# Designing a minibinder against a HicA family toxin

The target is a type II toxin-antitoxin system HicA family toxin from Leuconostoc mesenteroides.

Target sequence: MSKFEKKVAKMRNNPQGWGIDDLRPVFERYGFVEGPANPGSHVSFSHPKLEKINTIPVHKPIKPVYVKQLIDQIDYLEENKLCVI

Starting minibinder: SLNIYLYFVKKGGKLTLIANIYERTDDGWELIGKIEEDLSPNLTLEEMKEIAKRIAKEALKELNAEKANVFLVPIEIEGDKIKTYKLEEFEVLQ

Co-folded model of the target and the binder:
């Protein structure tokens, strides 16, 4: 349906081979906040309704565990109607 | 020290503050406090920073900590659209 929903579906089906620039717009679409700014090795994404802060090594490709973690968080947010705070 | 994420969420003419307060542990950052407050809907960034400083100082005192790193984020929600503004980062000392 949406560009982002299609991308999430692709990531769910195959969590390998994604870069941080693939994940960032998905994080942003679902209300995650990037930062603080960290030069170099890691990026952080937080969400007002989630306890866990995602700290993701930006070295490409992103390890599948971080992609799966984002997908699980999106599923939680959607199931509980928290995607739009 | 503490890490405090302060989200100022404007939705439907209402402004809600959500504060998530984290403490450093051996395994990273642990959420140890959460605040949710309704605020006046038309705050400036400067006013948001002053509220954030007040909350950070209160948290430092309550938790007997000396320093907080504050991450302040204004968020606007219109229908199903979310706009997040640039995260502001600053330090607060007890």
């Amino acid at each position: 349906m949406s560009k982002f929903e299609k991308k999430v579906a692709k990531m769910r089906n195959n969590p390998q081979g994604w870069g941080i620039d693939d994940l960032r717009p998905v994080f942003e679409r679902y209300g995650f906040v990037e930062g603080p700014a960290n030069p170099g090795s890691h990026v952080s994404f937080s969400h007002p309704k989630l306890e866990k802060i995602n700290t993701i090594p930006v070295h490409k490709p992103i390890k599948p565990v971080y992609v799966k973690q984002l997908i699980d968080q999106i599923d939680y947010l959607e199931e509980n109607k928290l995607c739009v705070i | 020290s503490l890490n405090i994420y302060l989200y100022f969420v404007k939705k439907g003419g209402k402004l809600t503050l959500i504060a998530n307060i984290y403490e450093r542990t051996d395994d990273g950052w642990e959420l140890i406090g959460k605040i949710e407050e309704d605020l006046s809907p038309n705050l400036t960034l400067e006013e948001m920073k002053e509220i954030a400083k007040r909350i950070a100082k209160e948290a430092l005192k309550e938790l007997n900590a000396e320093k907080a790193n504050v991450f302040l984020v204004p968020i606007e929600i219109e229908g199903d659209k979310i706009k997040t503004y640039k995260l502001e980062e600053f330090e607060v000392l007890q």

All structures and binding outcomes here are computed predictions, and none comes from an assay.

## I18V+D80E

Binder I18, on strand 2, rests against target P48, while D80, in a loop, grazes target R29 and V84. Is I18V+D80E predicted to bind more strongly than the starting design, or more weakly?

Much more weakly, and no reliable complex emerges. The shorter valine may lose its hold on P48, though D80E could contribute.

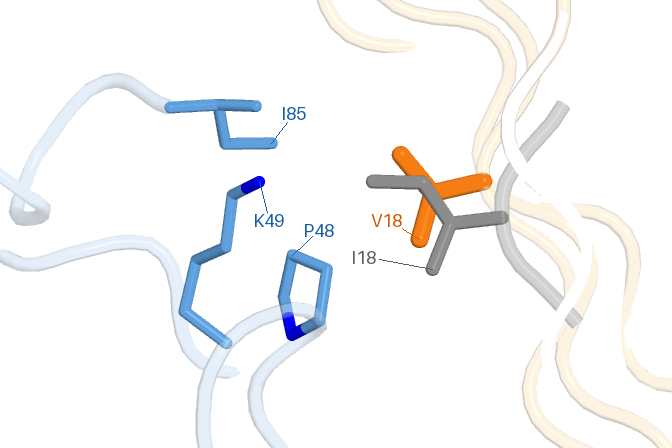
I18V near target P48, K49 and I85, with the old side chain gray, the new one orange and target residues blue. Dashes in these pictures mark polar contacts in a single prediction; some don't hold up in repeat predictions, and the text doesn't count them.

## Y5W+F71Y

Binder Y5, on strand 1, lies against target S46 and I53, and F71, on strand 4, against P36. What is the predicted binding outcome of Y5W+F71Y?

A reduction. Both new rings keep those contacts, and W5 adds target G35. Binder E89 settles against P36, while L87 leaves G35. These shifts do not clearly explain the loss.

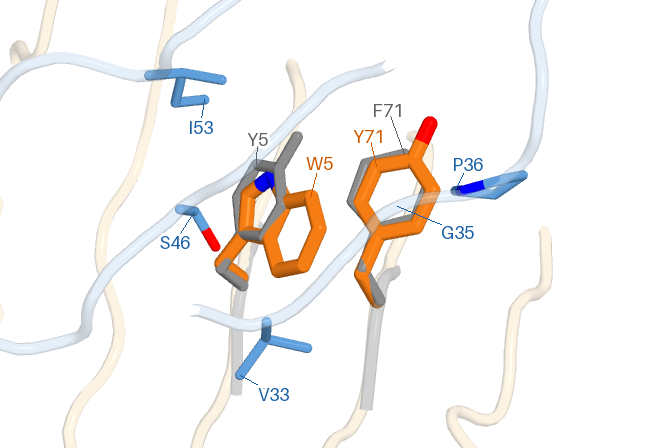
Y5W+F71Y beside target G35, P36, S46 and I53.

## V9A+K34P

Binder V9, on strand 1, contacts target I85, and K34, on strand 3, hydrogen-bonds to the backbone of target P48. Does modelled binding get worse or better with V9A+K34P?

Far worse, with no dependable placement. Alanine offers less hydrophobic surface, and proline cannot donate a hydrogen bond and may distort the strand.

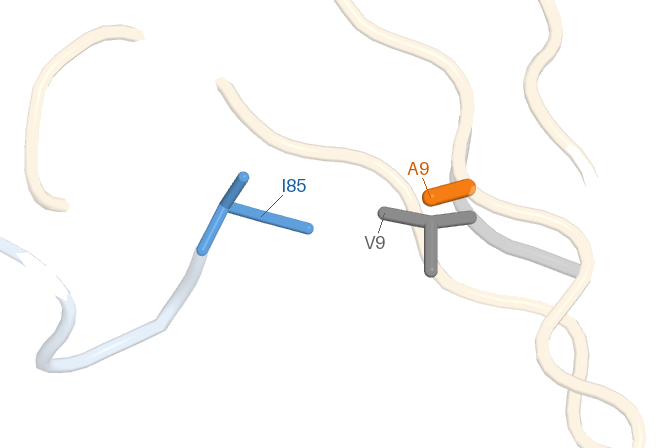
V9A beside target I85.

## Y7H+E89I

Binder Y7, on strand 1, touches target V33 and P48 and hydrogen-bonds to S46. E89, on strand 5, brushes target P36. Is Y7H+E89I expected to favour or disfavour binding?

It strongly disfavours predicted binding, leaving the pose uncertain. Histidine may be too short and polar to do both of tyrosine's jobs, although its effect is not isolated.

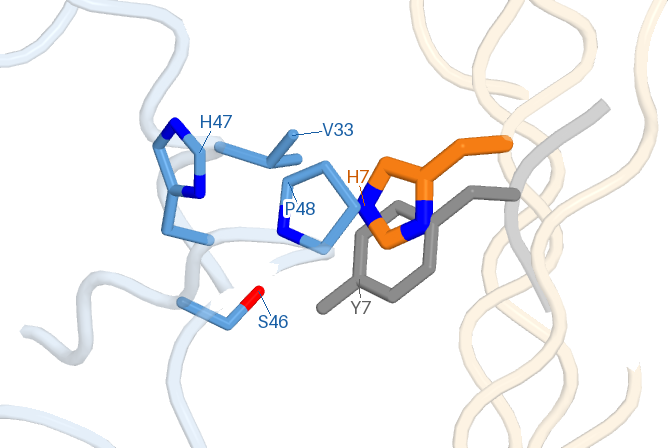
Y7H among target V33, S46, H47 and P48.

## E36D+L87N

Binder E36, on strand 3, forms a salt bridge with target K49, and L87, on strand 5, sits against target G35. Would E36D+L87N be predicted to mature affinity?

No, predicted affinity erodes, and the complex is unresolved. Aspartate keeps the charge but may fall short of K49, while asparagine makes a nonpolar contact polar.

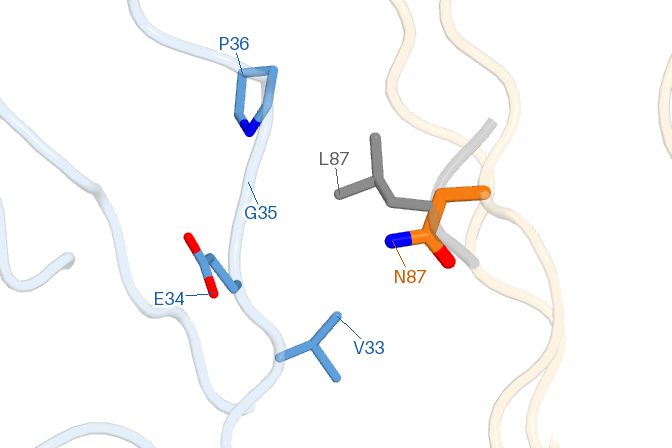
L87N near target V33, E34, G35 and P36.

## Y5F+I18V

Binder Y5 meets target S46 and I53, and binder I18 meets target P48. Does Y5F+I18V model as a stronger or weaker binder than the current lead, still the starting design?

A far weaker one, without a credible pose. Both candidates containing I18V fare badly, which casts suspicion on it, but losing the Y5 hydroxyl may also matter.

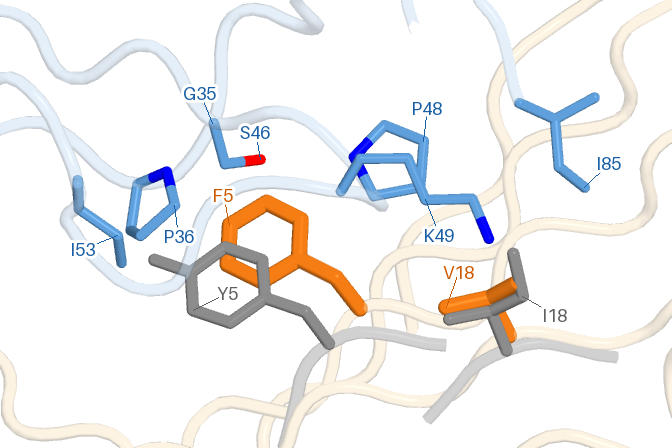
Y5F+I18V near target S46, P48 and I53.

## N20F+G79S

Binder N20, on strand 2, hydrogen-bonds to the backbone of target P48, and G79, in a loop, skims target V84. What does N20F+G79S do to predicted binding?

It reduces it sharply, and the binder finds no clear position. Phenylalanine adds bulk and cannot make that bond, while serine may restrict the loop.

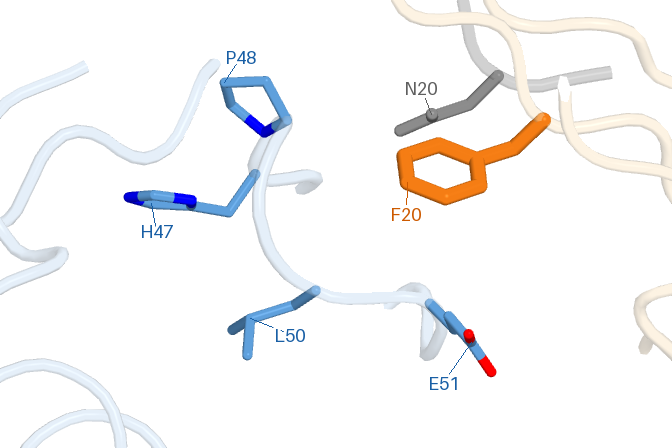
N20F near target H47, P48, L50 and E51.

## F71N+I82A

Binder F71 covers target P36, and I82, on strand 5, lies against target G31 and V84. Is binding likely to get worse or better with F71N+I82A?

Much worse, by prediction, with no trustworthy complex. Both replacements remove hydrophobic bulk, probably weakening separate parts of the interface at once.

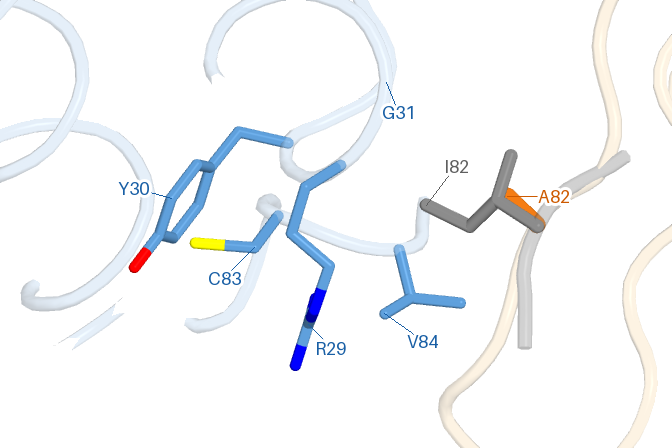
I82A near target G31, C83 and V84.

## Y22R+L31F

Binder Y22, on strand 2, hydrogen-bonds to the backbone of target E51 and touches I53. L31, on strand 3, leans on target E51. Does Y22R+L31F favour or disfavour modelled binding?

It favours it, and this candidate becomes the current lead. R22 keeps tyrosine's contacts and adds a bond to the target L50 backbone, while F31 stays against E51. Arginine's several hydrogen-bond donors plausibly suit this loop, though F31 may share the credit. Meanwhile, binder K34 loses its P48 bond and sits near the like-charged target K49.

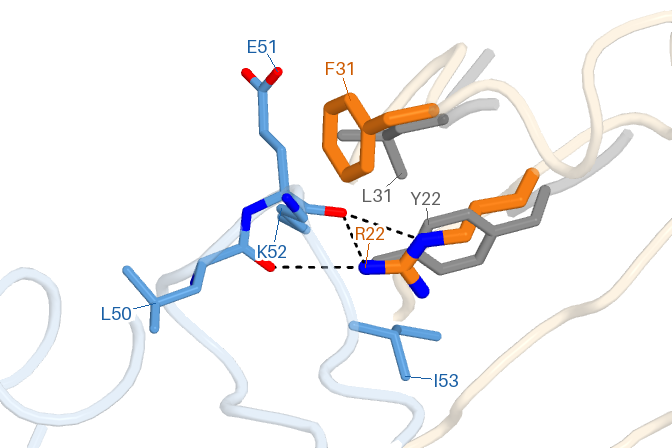
Y22R+L31F beside target L50, E51, K52 and I53.

## K11R+E36I

In the current lead, binder K11, on strand 1, grazes target V84 and I85, and E36 pairs with target K49. Is K11R+E36I expected to mature affinity?

No, predicted affinity falls steeply and the pose is unreliable. Isoleucine cannot form the salt bridge, a likelier cause than the conservative K11R.

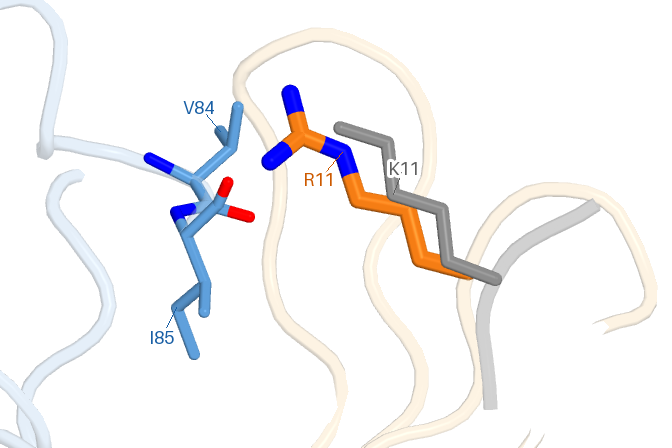
K11R laid onto the earlier design's pose, near target V84 and I85.

## Y5M+V9I

Binder Y5 now contacts target P36, S46 and I53, and V9 contacts target I85. Is Y5M+V9I predicted to be a stronger binder or a weaker one?

A weaker one. I9 adds target P48, binder I18 reaches K49, and the like-charge encounter at binder K34 disappears. However, M5 only brushes S46, so losing the ring's broad contact probably outweighs those gains.

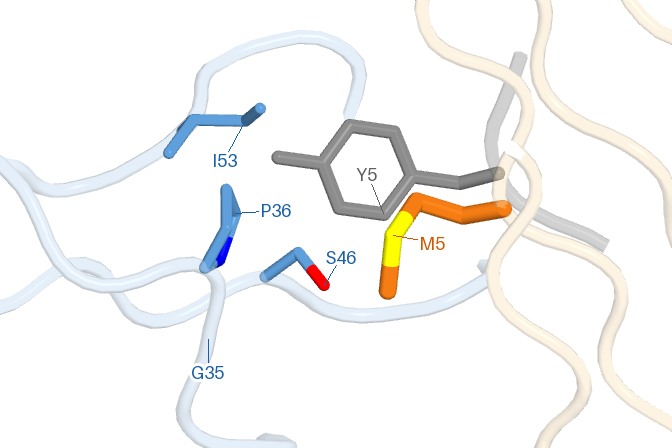
Y5M near target G35, P36, S46 and I53.

## K34R+V73A

Binder K34 sits near the positive target K49, and V73, on strand 4, rests on target V33. What is the computed binding outcome of K34R+V73A?

An improvement, making this the current lead. R34, though still positive, restores the bond to the P48 backbone and lies along K49. A73 hardly touches V33, but binder I75 and T84 now reach it, and I75 also meets P48. Arginine's reach and the room left by alanine may both help.

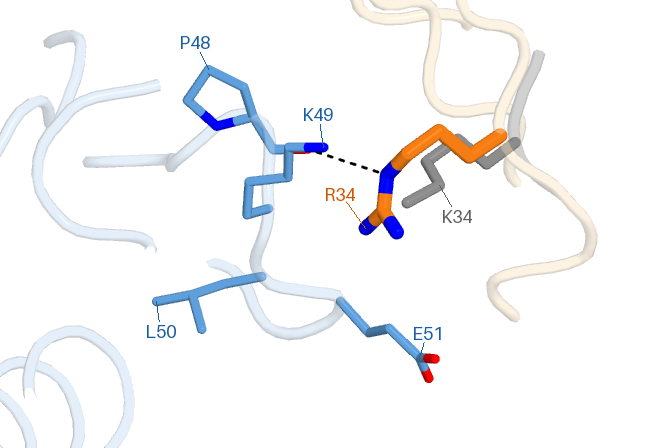
K34R beside target P48, K49, L50 and E51.

## P74L+K86P

Binder P74, on strand 4, has no lasting target contact, and K86, on strand 5, touches target E34. Does predicted binding get worse or better with P74L+K86P?

Better, and both replacements carry forward. L74 stays off the target, while P86 meets V33. Binder Y5 gains target P36, and F71 gains V33 and G35. Binder L87 leaves V33 and G35 and loses its backbone bond to E34. Moving a proline between strands may reseat the sheet, but the separate effects are unknown.

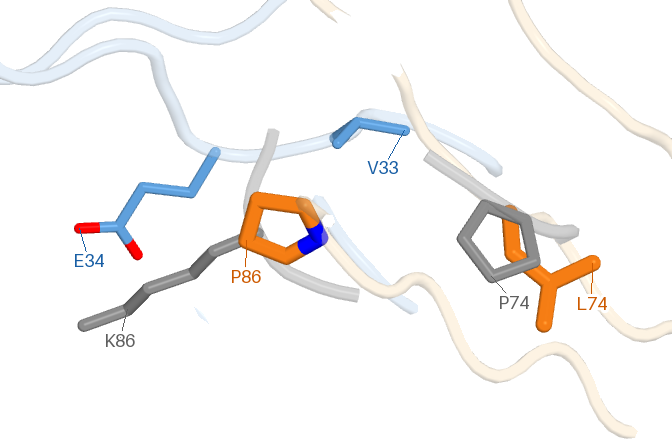
K86P and P74L, with target V33 and E34.

## Y5W+R34L

Binder Y5 touches target P36, S46 and I53, while R34 bonds to the target P48 backbone and lies along K49. Is Y5W+R34L expected to favour or disfavour binding?

It disfavours predicted binding. W5 trades P36 for target G35, S44 and F45, and binder N20 settles against P48. L34 only skims P48 and K49, and binder T84 loses target G31 and F32. The lost hydrogen bonds at R34 and T84 may be responsible, though Y5W also appears in an earlier setback.

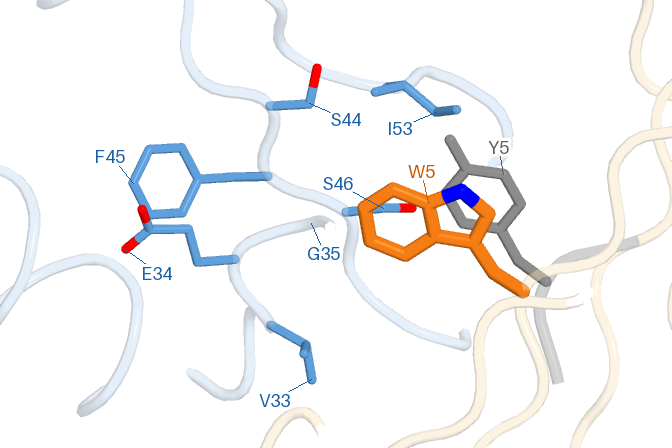
Y5W near target G35, S44, F45, S46 and I53.

## R22K+I77P

Binder R22 bonds to the target E51 backbone and touches I53, and I77, on strand 4, contacts target V84. Would R22K+I77P count as affinity-maturing in the prediction?

No, predicted affinity drops greatly, with no convincing pose. Lysine keeps the charge but lacks arginine's flat bonding group, and proline may disrupt the strand.

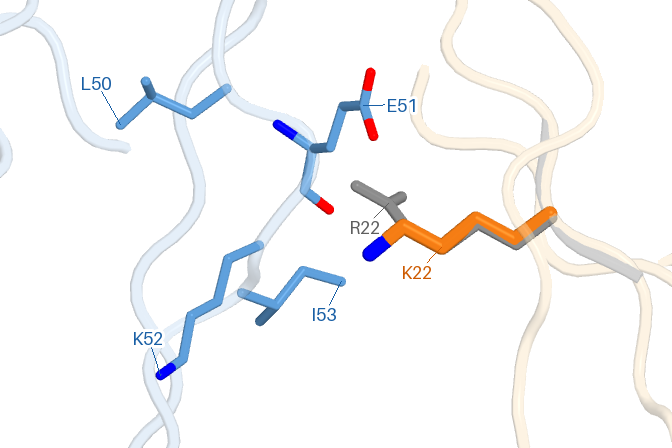
R22K laid onto the earlier design's pose, near target L50, E51 and I53.

## R22S+R34S

Binder R22 and R34 bond to the target backbone at E51 and P48, respectively. Does R22S+R34S model as a stronger or weaker binder than the current lead?

A much weaker one. Neither serine holds a target contact, probably because both are too short. Binder V9 gains target I85, but Y5 loses P36 and F71 loses V33 and G35.

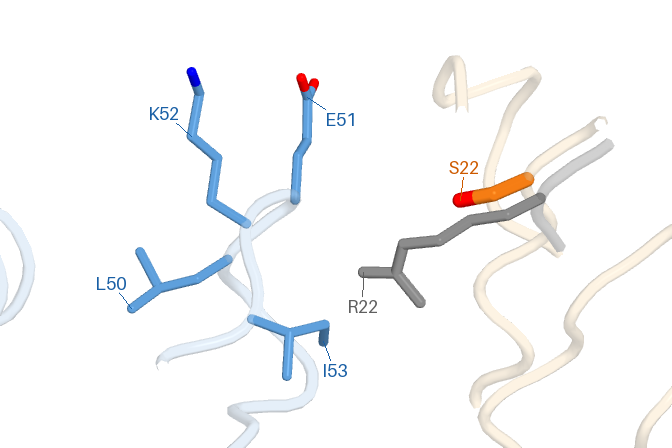
R22S near target L50, E51, K52 and I53.

## Y85F+E89Q

On binder strand 5, Y85 grazes target V33 and E89 rests against target P36. What is the expected binding outcome of Y85F+E89Q?

No meaningful shift, so the current lead stays. Both contacts persist, suggesting that neither the hydroxyl nor the negative charge matters much here.

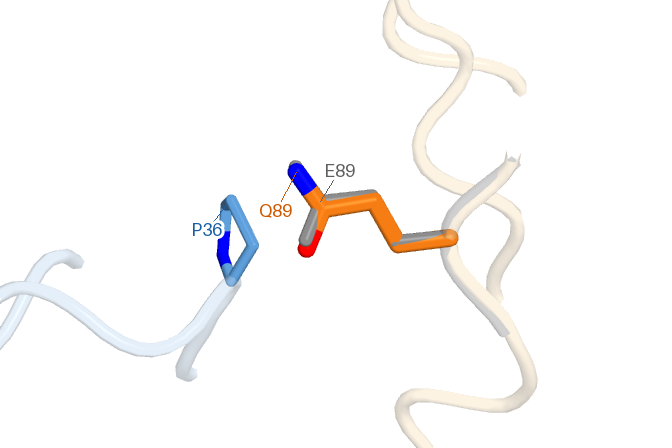
E89Q beside target P36.

## R34F+I75K

Binder R34 engages target P48 and K49, and I75, on strand 4, contacts target V33 and P48. Does modelled binding get worse or better with R34F+I75K?

Far worse, and no dependable complex forms. Phenylalanine cannot make arginine's hydrogen bond, and lysine brings charge to a nonpolar patch. Either could be costly.

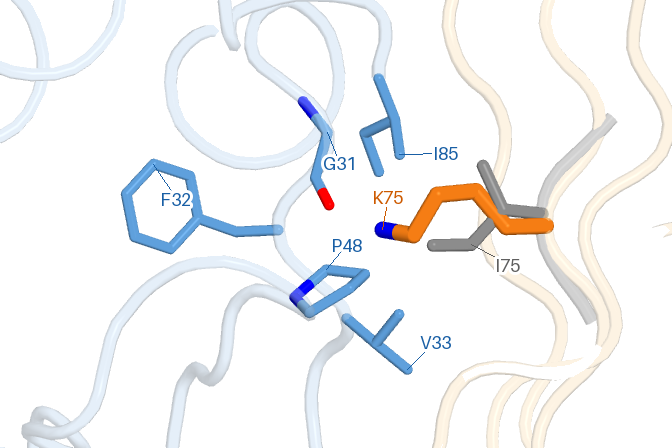
I75K laid onto the earlier design's pose, near target V33 and P48.

## The final design

The best design carries Y22R+L31F+K34R+V73A+P74L+K86P. It is predicted to bind far better than the starting design, with a confidently modelled interface.

Final sequence: SLNIYLYFVKKGGKLTLIANIRERTDDGWEFIGRIEEDLSPNLTLEEMKEIAKRIAKEALKELNAEKANVFLALIEIEGDKIKTYPLEEFEVLQ

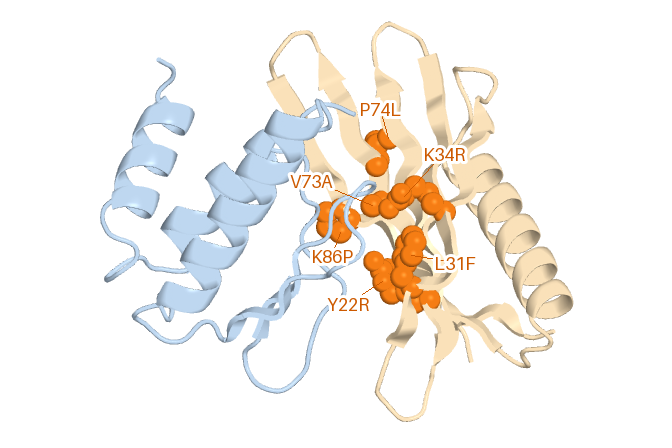
The whole final complex, with the target pale blue, the binder pale orange and side chains that differ from the start as orange spheres.

## What this target wants from a binder

The predictions favour a sheet laid across the target's loops, although paired replacements leave each position's role an inference.

Along target P48 to E51, they favour hydrogen-bonding side chains that reach the backbone: binder N20, R22 and R34. Beside these, binder E36 supplies a long acidic partner for target K49, and F31 rests against E51.

Around target V33, P36, P48 and I53, they favour aromatic and nonpolar cover from binder Y5, Y7, I18, F71, I75 and P86, with a small A73 among them. Y7 also bonds to target S46. Binder I77 and I82 provide hydrophobic contact with target V84, and T84 bonds to target E28 and F32.

The predictions argue against shortening the arginines or E36, replacing the tyrosines at 5 and 7, and shrinking or charging the hydrophobic contacts. Proline accompanies a predicted gain at binder position 86 but large losses at 34 and 77. Binder positions 85 and 89 appear to tolerate conservative replacements.